Scientist: Which surface of the target, the ribonuclease P protein component from Betaproteobacteria, does our nanobody cover? Here are the sequences, each numbered sequentially along its chain rather than by an antibody scheme.

Target: MRTVRLTKPAQFEAVLAGGRRTGSRCFLARALPNAGAGPRLGLIVGKKVAPRAVDRNRVRRLVRIVHRQLAVELDALDVVVQLRDSPRSRDNAALFKELQELLRGLLTSGGT

Starting nanobody: EVQLVESGGGLVQPGGSLRLSCAASGSISSNYFMAWYRQAPGKGRELVAGITSDGSIRYADSVKGRFTISRDNAKNTLYLQMNSLRPEDTAVYYCAFYDINRAALDWDLYWGQGTLVTVSS

Predicted starting complex, target first:
Amino acid sequence: MRTVRLTKPAQFEAVLAGGRRTGSRCFLARALPNAGAGPRLGLIVGKKVAPRAVDRNRVRRLVRIVHRQLAVELDALDVVVQLRDSPRSRDNAALFKELQELLRGLLTSGGT
Amino acid sequence: EVQLVESGGGLVQPGGSLRLSCAASGSISSNYFMAWYRQAPGKGRELVAGITSDGSIRYADSVKGRFTISRDNAKNTLYLQMNSLRPEDTAVYYCAFYDINRAALDWDLYWGQGTLVTVSS
Repeated sequence: MRTVRLTKPAQFEAVLAGGRRTGSRCFLARALPNAGAGPRLGLIVGKKVAPRAVDRNRVRRLVRIVHRQLAVELDALDVVVQLRDSPRSRDNAALFKELQELLRGLLTSGGT
Repeated sequence: EVQLVESGGGLVQPGGSLRLSCAASGSISSNYFMAWYRQAPGKGRELVAGITSDGSIRYADSVKGRFTISRDNAKNTLYLQMNSLRPEDTAVYYCAFYDINRAALDWDLYWGQGTLVTVSS
């Protein structure tokens, strides 16, 4: 499954404006259905929340891993994940579990 | 790396008008999204209006027909013209700037400090 990043401003903006929202301790996530473009990920990891580059890169890796792990389930979604609180006090296992629960929280039964 | 300064807030009567400005300084890419958000007391921050670098514009339903977003590229300044103001428009208004980070393939987010708008008789 190819992974695609949300780098076009209009696609990114659409998720921020209309995406279904869920949150966790360290993260906020939004998801918007796309027109069968496959799973796409936008990521916001700000220097104010995570001043050290090692922390920002750790978060990027973990989010991308979990998003890829759930790519089949997220196939028709544009997802934006935003870091909203410091990851410094959380180890990788804790962040990984948090991100799995967060992204699975975007997978409600979408009924017709 | 990007700094945002809002101005133009104040006290205004219902039906009045205000124009908000957000001056951006620093290194700005060619791919961005700029927006006005607002936060009323006891509520979450909500998108009011946004404009992308390619010129796409979006408004919240509650402000359509009353607010106009625009950008002056020469001055790197975002504007929000607010007409027909109502008491429910009372909030702190924030400028947000989302800029693409091509090296990391993610987005940088910058916020202004906010400017208070009070609509009261």

Colleague: It covers the target's loop from R5 to K8, the helical stretch from P9 to A17, the strand carrying L43 and I44, and the helical arginines R60 and R64. All structures and binding effects here are computed rather than measured, and they may be mistaken. Each candidate is compared with the incumbent, the best design so far.

Scientist: The binder's A104, in CDR3, rests against the target's R60 and makes a backbone hydrogen bond to R64. Would A104D hurt its grip?

Colleague: Yes, predicted binding is far weaker, and no reliable bound arrangement emerges. An acid beside arginines looks sensible, so the starting contacts don't explain this.

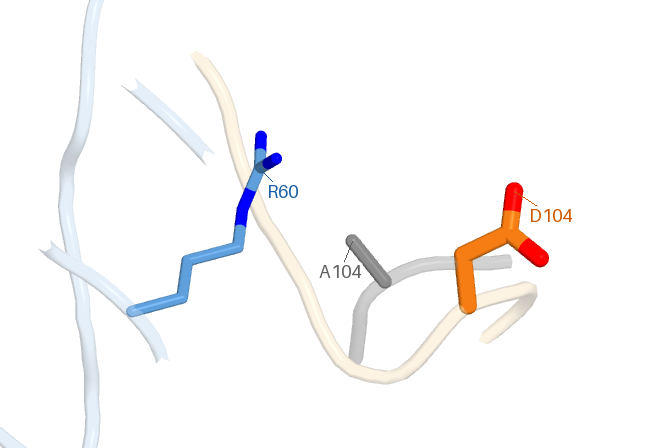
A104D overlaid on the incumbent's pose near the target's R60, with the old side chain gray, the new one orange and target residues blue. These views use one predicted model apiece and draw its polar contacts as dashes; the text follows the consensus of the predictions, so the two can differ.

Scientist: Next door, the binder's L105 lies against the target's R5. Is L105E harmful or helpful?

Colleague: Very harmful, the predictions suggest. The candidate finds no dependable placement, even though glutamate could in principle pair with that arginine.

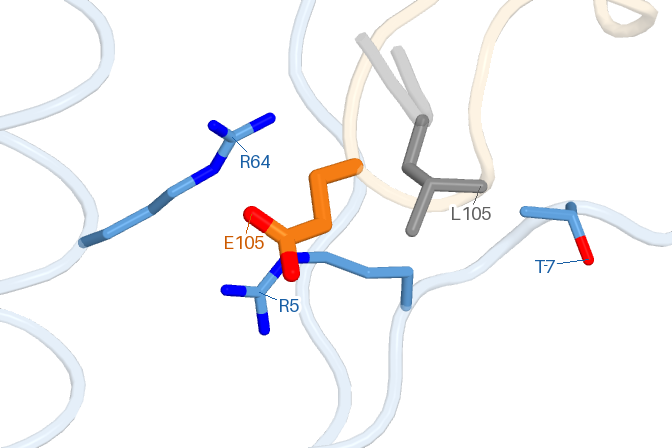
L105E overlaid on the incumbent's pose, with the target's R5, T7 and R64.

Scientist: I100, also in CDR3, touches the target's T7. Before I put I100F on the order sheet, does it hurt binding?

Colleague: Yes, predicted binding suffers badly, with no trustworthy complex to inspect. Perhaps the loop, in this background, has trouble accommodating the larger ring.

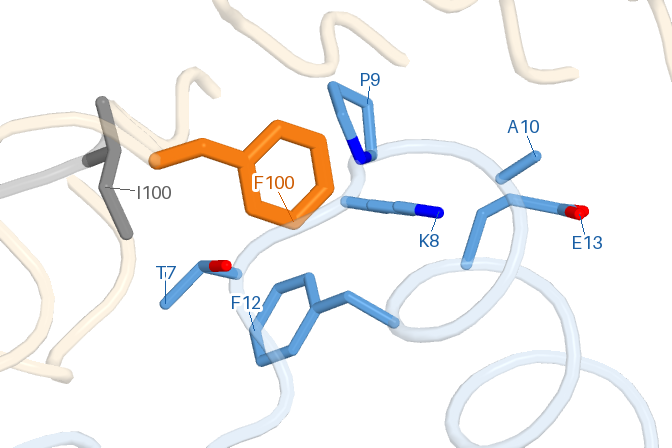
I100F overlaid on the incumbent's pose, with target residues including T7, P9 and F12.

Scientist: The binder's D106 contacts the target's L43 and R60, forming a salt bridge with the latter. Would D106S weaken the grip?

Colleague: Yes, it is expected to weaken it greatly, and the docking becomes uncertain. Serine is shorter and uncharged, so it may offer too little to replace aspartate's contacts.

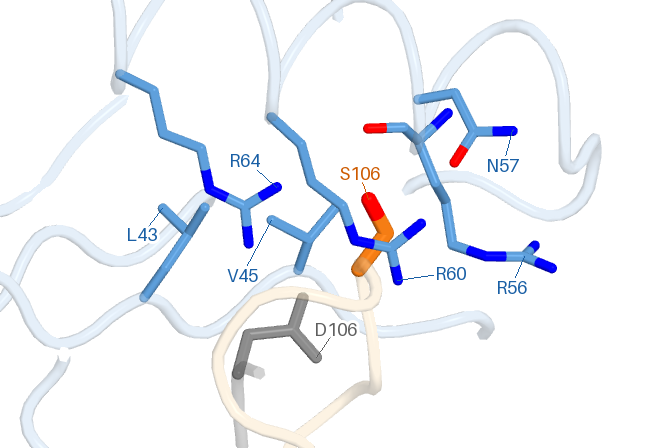
D106S overlaid on the incumbent's pose, with target residues including L43, V45 and R60.

Scientist: Is I100F/A104D/L105E harmful or helpful? That changes the residues facing the target's T7, R60, R64 and R5 together.

Colleague: Strongly harmful in the predictions, again without a settled binding position. These mutations don't rescue one another here, and the starting design remains the incumbent.

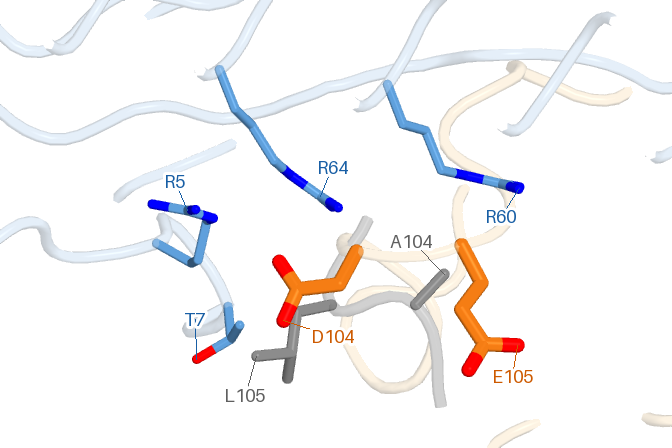
L105E and A104D overlaid on the incumbent's pose, with the target's R5, T7, R60 and R64.

Scientist: F33, in CDR1, sits against the target's E13 and L16, while A104 meets R60 and R64. Before I order F33M/A104D, does it hurt binding?

Colleague: No, it is predicted to help, and this becomes the incumbent. M33 keeps the old contacts and also reaches the target's F12. D104 gains a salt bridge with R60 and a backbone hydrogen bond to R5. In CDR2, S56 now touches the target's A10 and hydrogen-bonds to E13, and R58 reaches A14.

Since A104D alone fares so poorly, F33M matters to this pairing, though it is never tested by itself. Flexible methionine may seat the helix better, letting the aspartate find its partner.

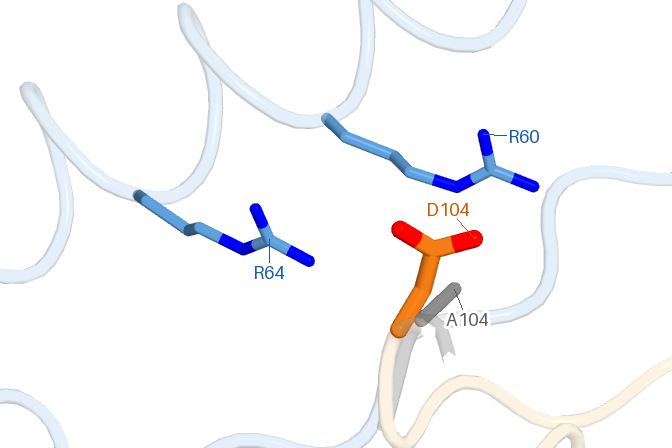
A104D beside the target's R60 and R64.

Scientist: W107, in CDR3, contacts the target's T7, K8, P9 and F12. It also hydrogen-bonds to the L6 backbone and pairs backbone to backbone with L43. Would W107A hurt the grip?

Colleague: Yes, modelled binding falls sharply, leaving no credible complex. Alanine could still pair through its backbone, but it has neither the broad ring nor its hydrogen-bond donor, so the tryptophan is probably an anchor.

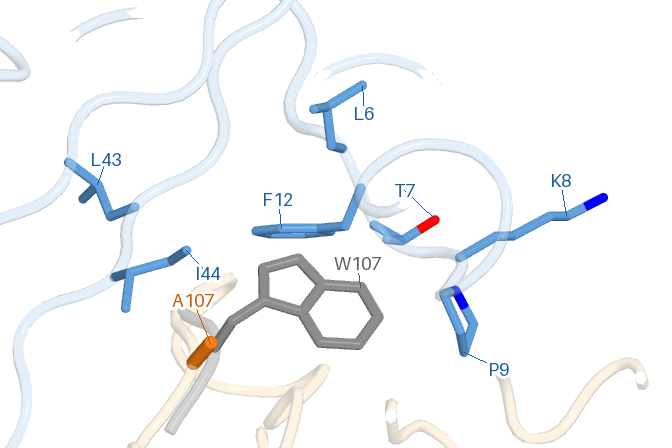
W107A among target residues including L6, P9, F12 and L43.

Scientist: N31, in CDR1, touches the target's P9. Is N31K harmful or helpful?

Colleague: Very harmful, going by the prediction, which cannot place the binder reliably. A long, positive side chain may be unwelcome near the target's K8, but that is an inference.

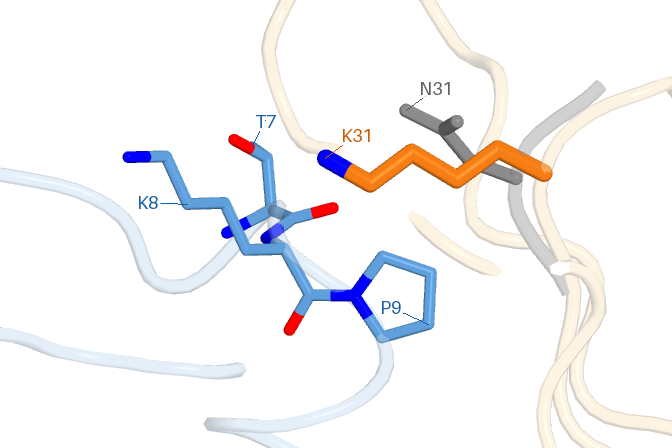
N31K overlaid on the incumbent's pose, with the target's T7, K8 and P9.

Scientist: D99, in CDR3, has no consistent contact with the target. Before D99E goes on the order sheet, does it hurt binding?

Colleague: No, it actually improves predicted binding, so the incumbent now carries F33M/D99E/A104D. E99 makes no lasting target contact either, but D54 in CDR2 now touches the target's A10 and hydrogen-bonds to its backbone. The effect seems indirect, and the contacts don't show how it arises.

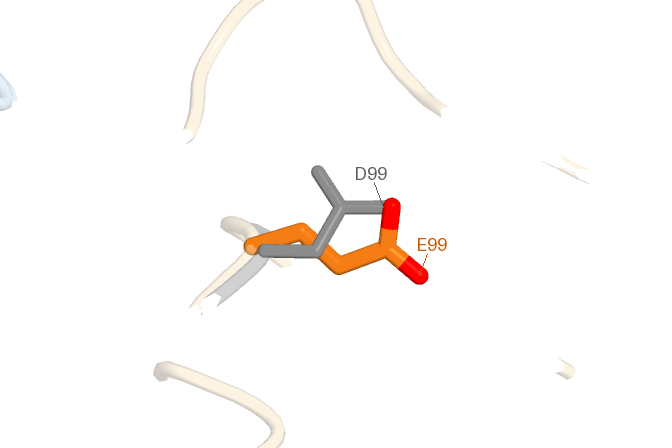
D99E, with no target residue close enough to be drawn.

Scientist: In this incumbent, L105 touches the target's R5 and T7 and has a backbone hydrogen bond to R5. Would L105E hurt the grip here?

Colleague: No, binding should hold about steady by the prediction, and the incumbent stays. E105 forms salt bridges with the target's R2 and R5 and a backbone hydrogen bond to R64. However, the T7 contact goes, as do the backbone bonds to R5 from positions 104 and 105. Gains and losses plausibly cancel. The same mutation is very damaging in the starting design, so background matters.

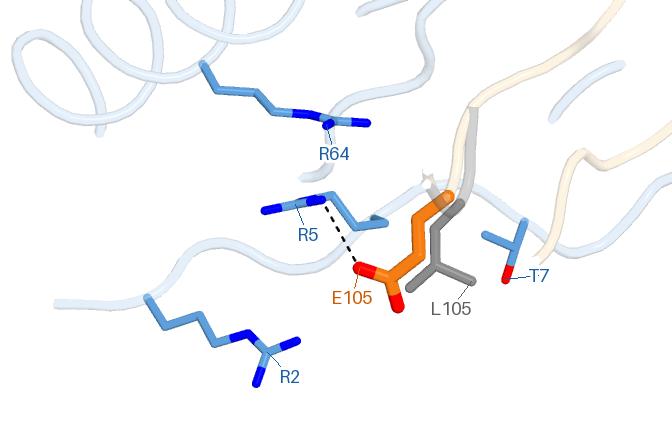
L105E with the target's R2, R5, T7 and R64.

Scientist: And I100F on this incumbent, where the isoleucine still meets the target's T7: harmful or helpful?

Colleague: Neither, apparently, as the computed binding is about the same, and it isn't adopted. F100 still touches T7, and the binder's N31 gains a hydrogen bond to the T7 backbone. Meanwhile, L105 loses T7 and D104 loses its backbone bond to R5. The ring now seems to fit, but merely reshuffles contacts.

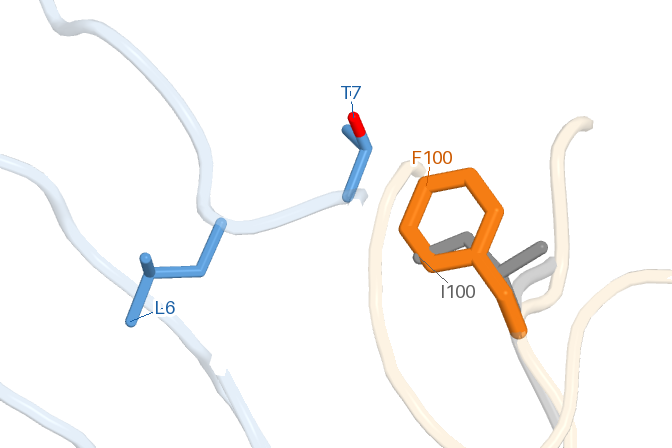
I100F beside the target's L6 and T7.

Scientist: T52, in CDR2, lies against the target's P9 and E13. Before I order T52S, does it hurt binding?

Colleague: Yes, predicted binding suffers, so threonine stays. S52 keeps P9 but loses E13. The binder's R58 gains a backbone hydrogen bond with E13, yet D54 comes away from P9, and D106 nestles less closely against R60. Threonine's extra methyl probably helps fill the space along the helix.

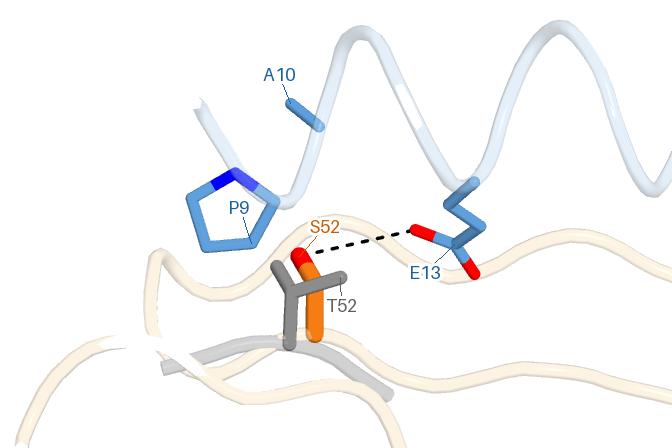
T52S with the target's P9, A10 and E13.

Scientist: Would S56R/D104K/D106T hurt the grip? S56 meets the target's A10 and E13. Both aspartates form salt bridges with R60, and D106 also pairs with R5 and touches L43.

Colleague: Yes, the expected loss is large, with no convincing bound position. Removing both acids and putting lysine near arginines likely creates repulsion, although no single mutation can be blamed.

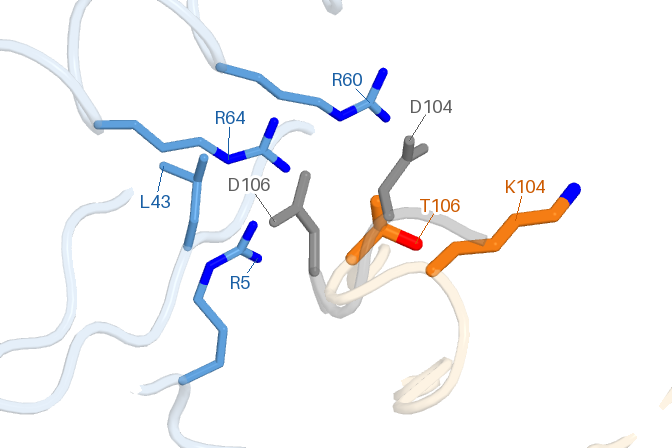
D106T and D104K overlaid on the incumbent's pose, with the target's R5, L43, R60 and R64.

Scientist: Is N31T/D104I/D106Q harmful or helpful? It replaces the asparagine against the target's P9 and those same two aspartates.

Colleague: Severely harmful in the model, which again yields no firm complex. No positive charge is added this time, so losing both partners of R60 may be damaging enough. The change at 31 could contribute too.

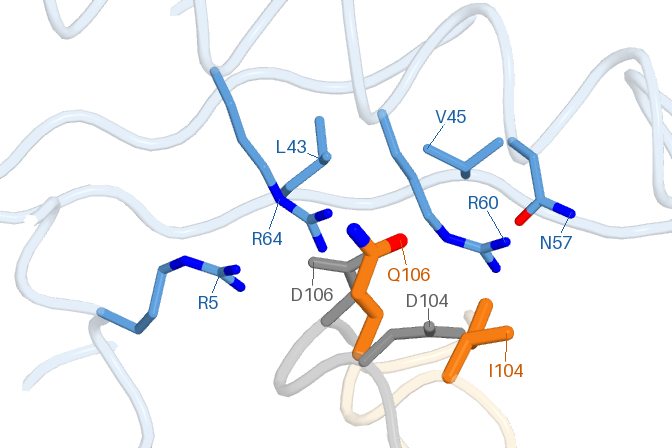
D106Q and D104I overlaid on the incumbent's pose, with target residues including R5, L43, R60 and R64.

Scientist: Before I order I100F/L105E/D106N, does it hurt binding? I100 touches the target's T7, L105 meets R5 and T7, and D106 contacts L43 and bridges to R5 and R60.

Colleague: No, it is predicted to help, and all three mutations enter the incumbent. F100 keeps T7, and E105 forms salt bridges with R5 and R64. N106 gives up aspartate's salt bridges and the L43 contact, but it touches R60 and V45 and hydrogen-bonds to the V45 backbone. D104 loses its backbone bond to R5.

In effect, the negative charge moves from 106 to 105, which may leave the arginines paired while an amide engages the target's backbone. I100F and L105E are each about neutral on the previous incumbent, but D106N is never tested alone, so the credit belongs to the combination.

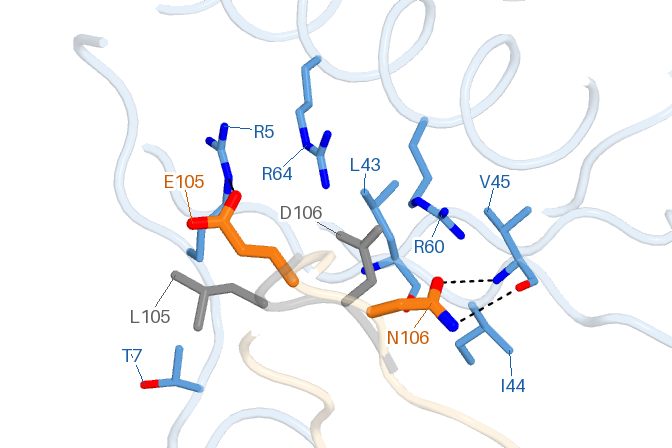
D106N and L105E with target residues including R5, V45, R60 and R64.

Scientist: Would F100L/D104W hurt the grip? F100 touches the target's T7, while D104 has its salt bridge with R60 and a backbone hydrogen bond to R64.

Colleague: Yes, it would weaken predicted binding, so the incumbent holds. L100 keeps T7, and W104 keeps the R64 bond and lies against R60, but cannot form the salt bridge. The binder's N106 trades its packing with V45 for L43 and a hydrogen bond to R60, and W107 reaches I44. E105 loses its bridge to R64, and N31 loses P9. Poorer charge pairing is a likely cause, though the two mutations can't be separated.

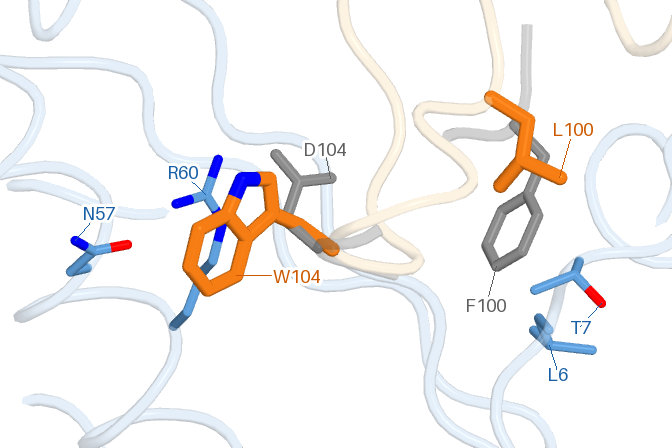
D104W and F100L with the target's L6, T7, N57 and R60.

Scientist: Which design is best overall?

Colleague: The one carrying F33M/D99E/I100F/A104D/L105E/D106N. It is predicted to bind far better than the start, with a confidently modelled interface.

Its sequence: EVQLVESGGGLVQPGGSLRLSCAASGSISSNYMMAWYRQAPGKGRELVAGITSDGSIRYADSVKGRFTISRDNAKNTLYLQMNSLRPEDTAVYYCAFYEFNRADENWDLYWGQGTLVTVSS

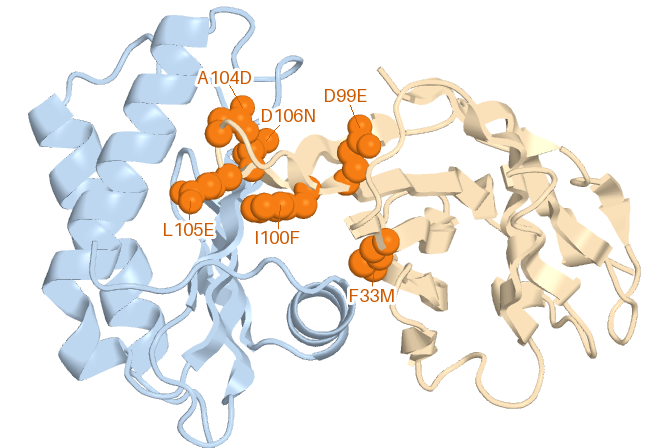
The whole final complex, with the target pale blue, the binder pale orange and the side chains that differ from the start as orange spheres.

Scientist: So what does this target want from a binder?

Colleague: The predictions favor tryptophan at binder position 107, covering the target's T7 to P9 and F12 while bonding to the L6 and L43 backbones. Around it, M33, Y98 and L109 cover the hydrophobic patch of F12, L16 and I44, though the last two binder residues are never varied. Along the helix, they favor threonine at 52, with the binder's D54 and S56 hydrogen-bonding to A10 and E13.

Facing the target's R5, R60 and R64, they favor acids at 104 and 105 with asparagine at 106, accompanied by phenylalanine at 100 and, away from direct contact, glutamate at 99. They disfavor shrinking 107 or 52, lysine at 31, serine at 106, and combinations that strip the acids from that arginine-rich patch. Charge matching alone is not enough, since the acids at 104 and 105 are predicted to help only alongside other mutations.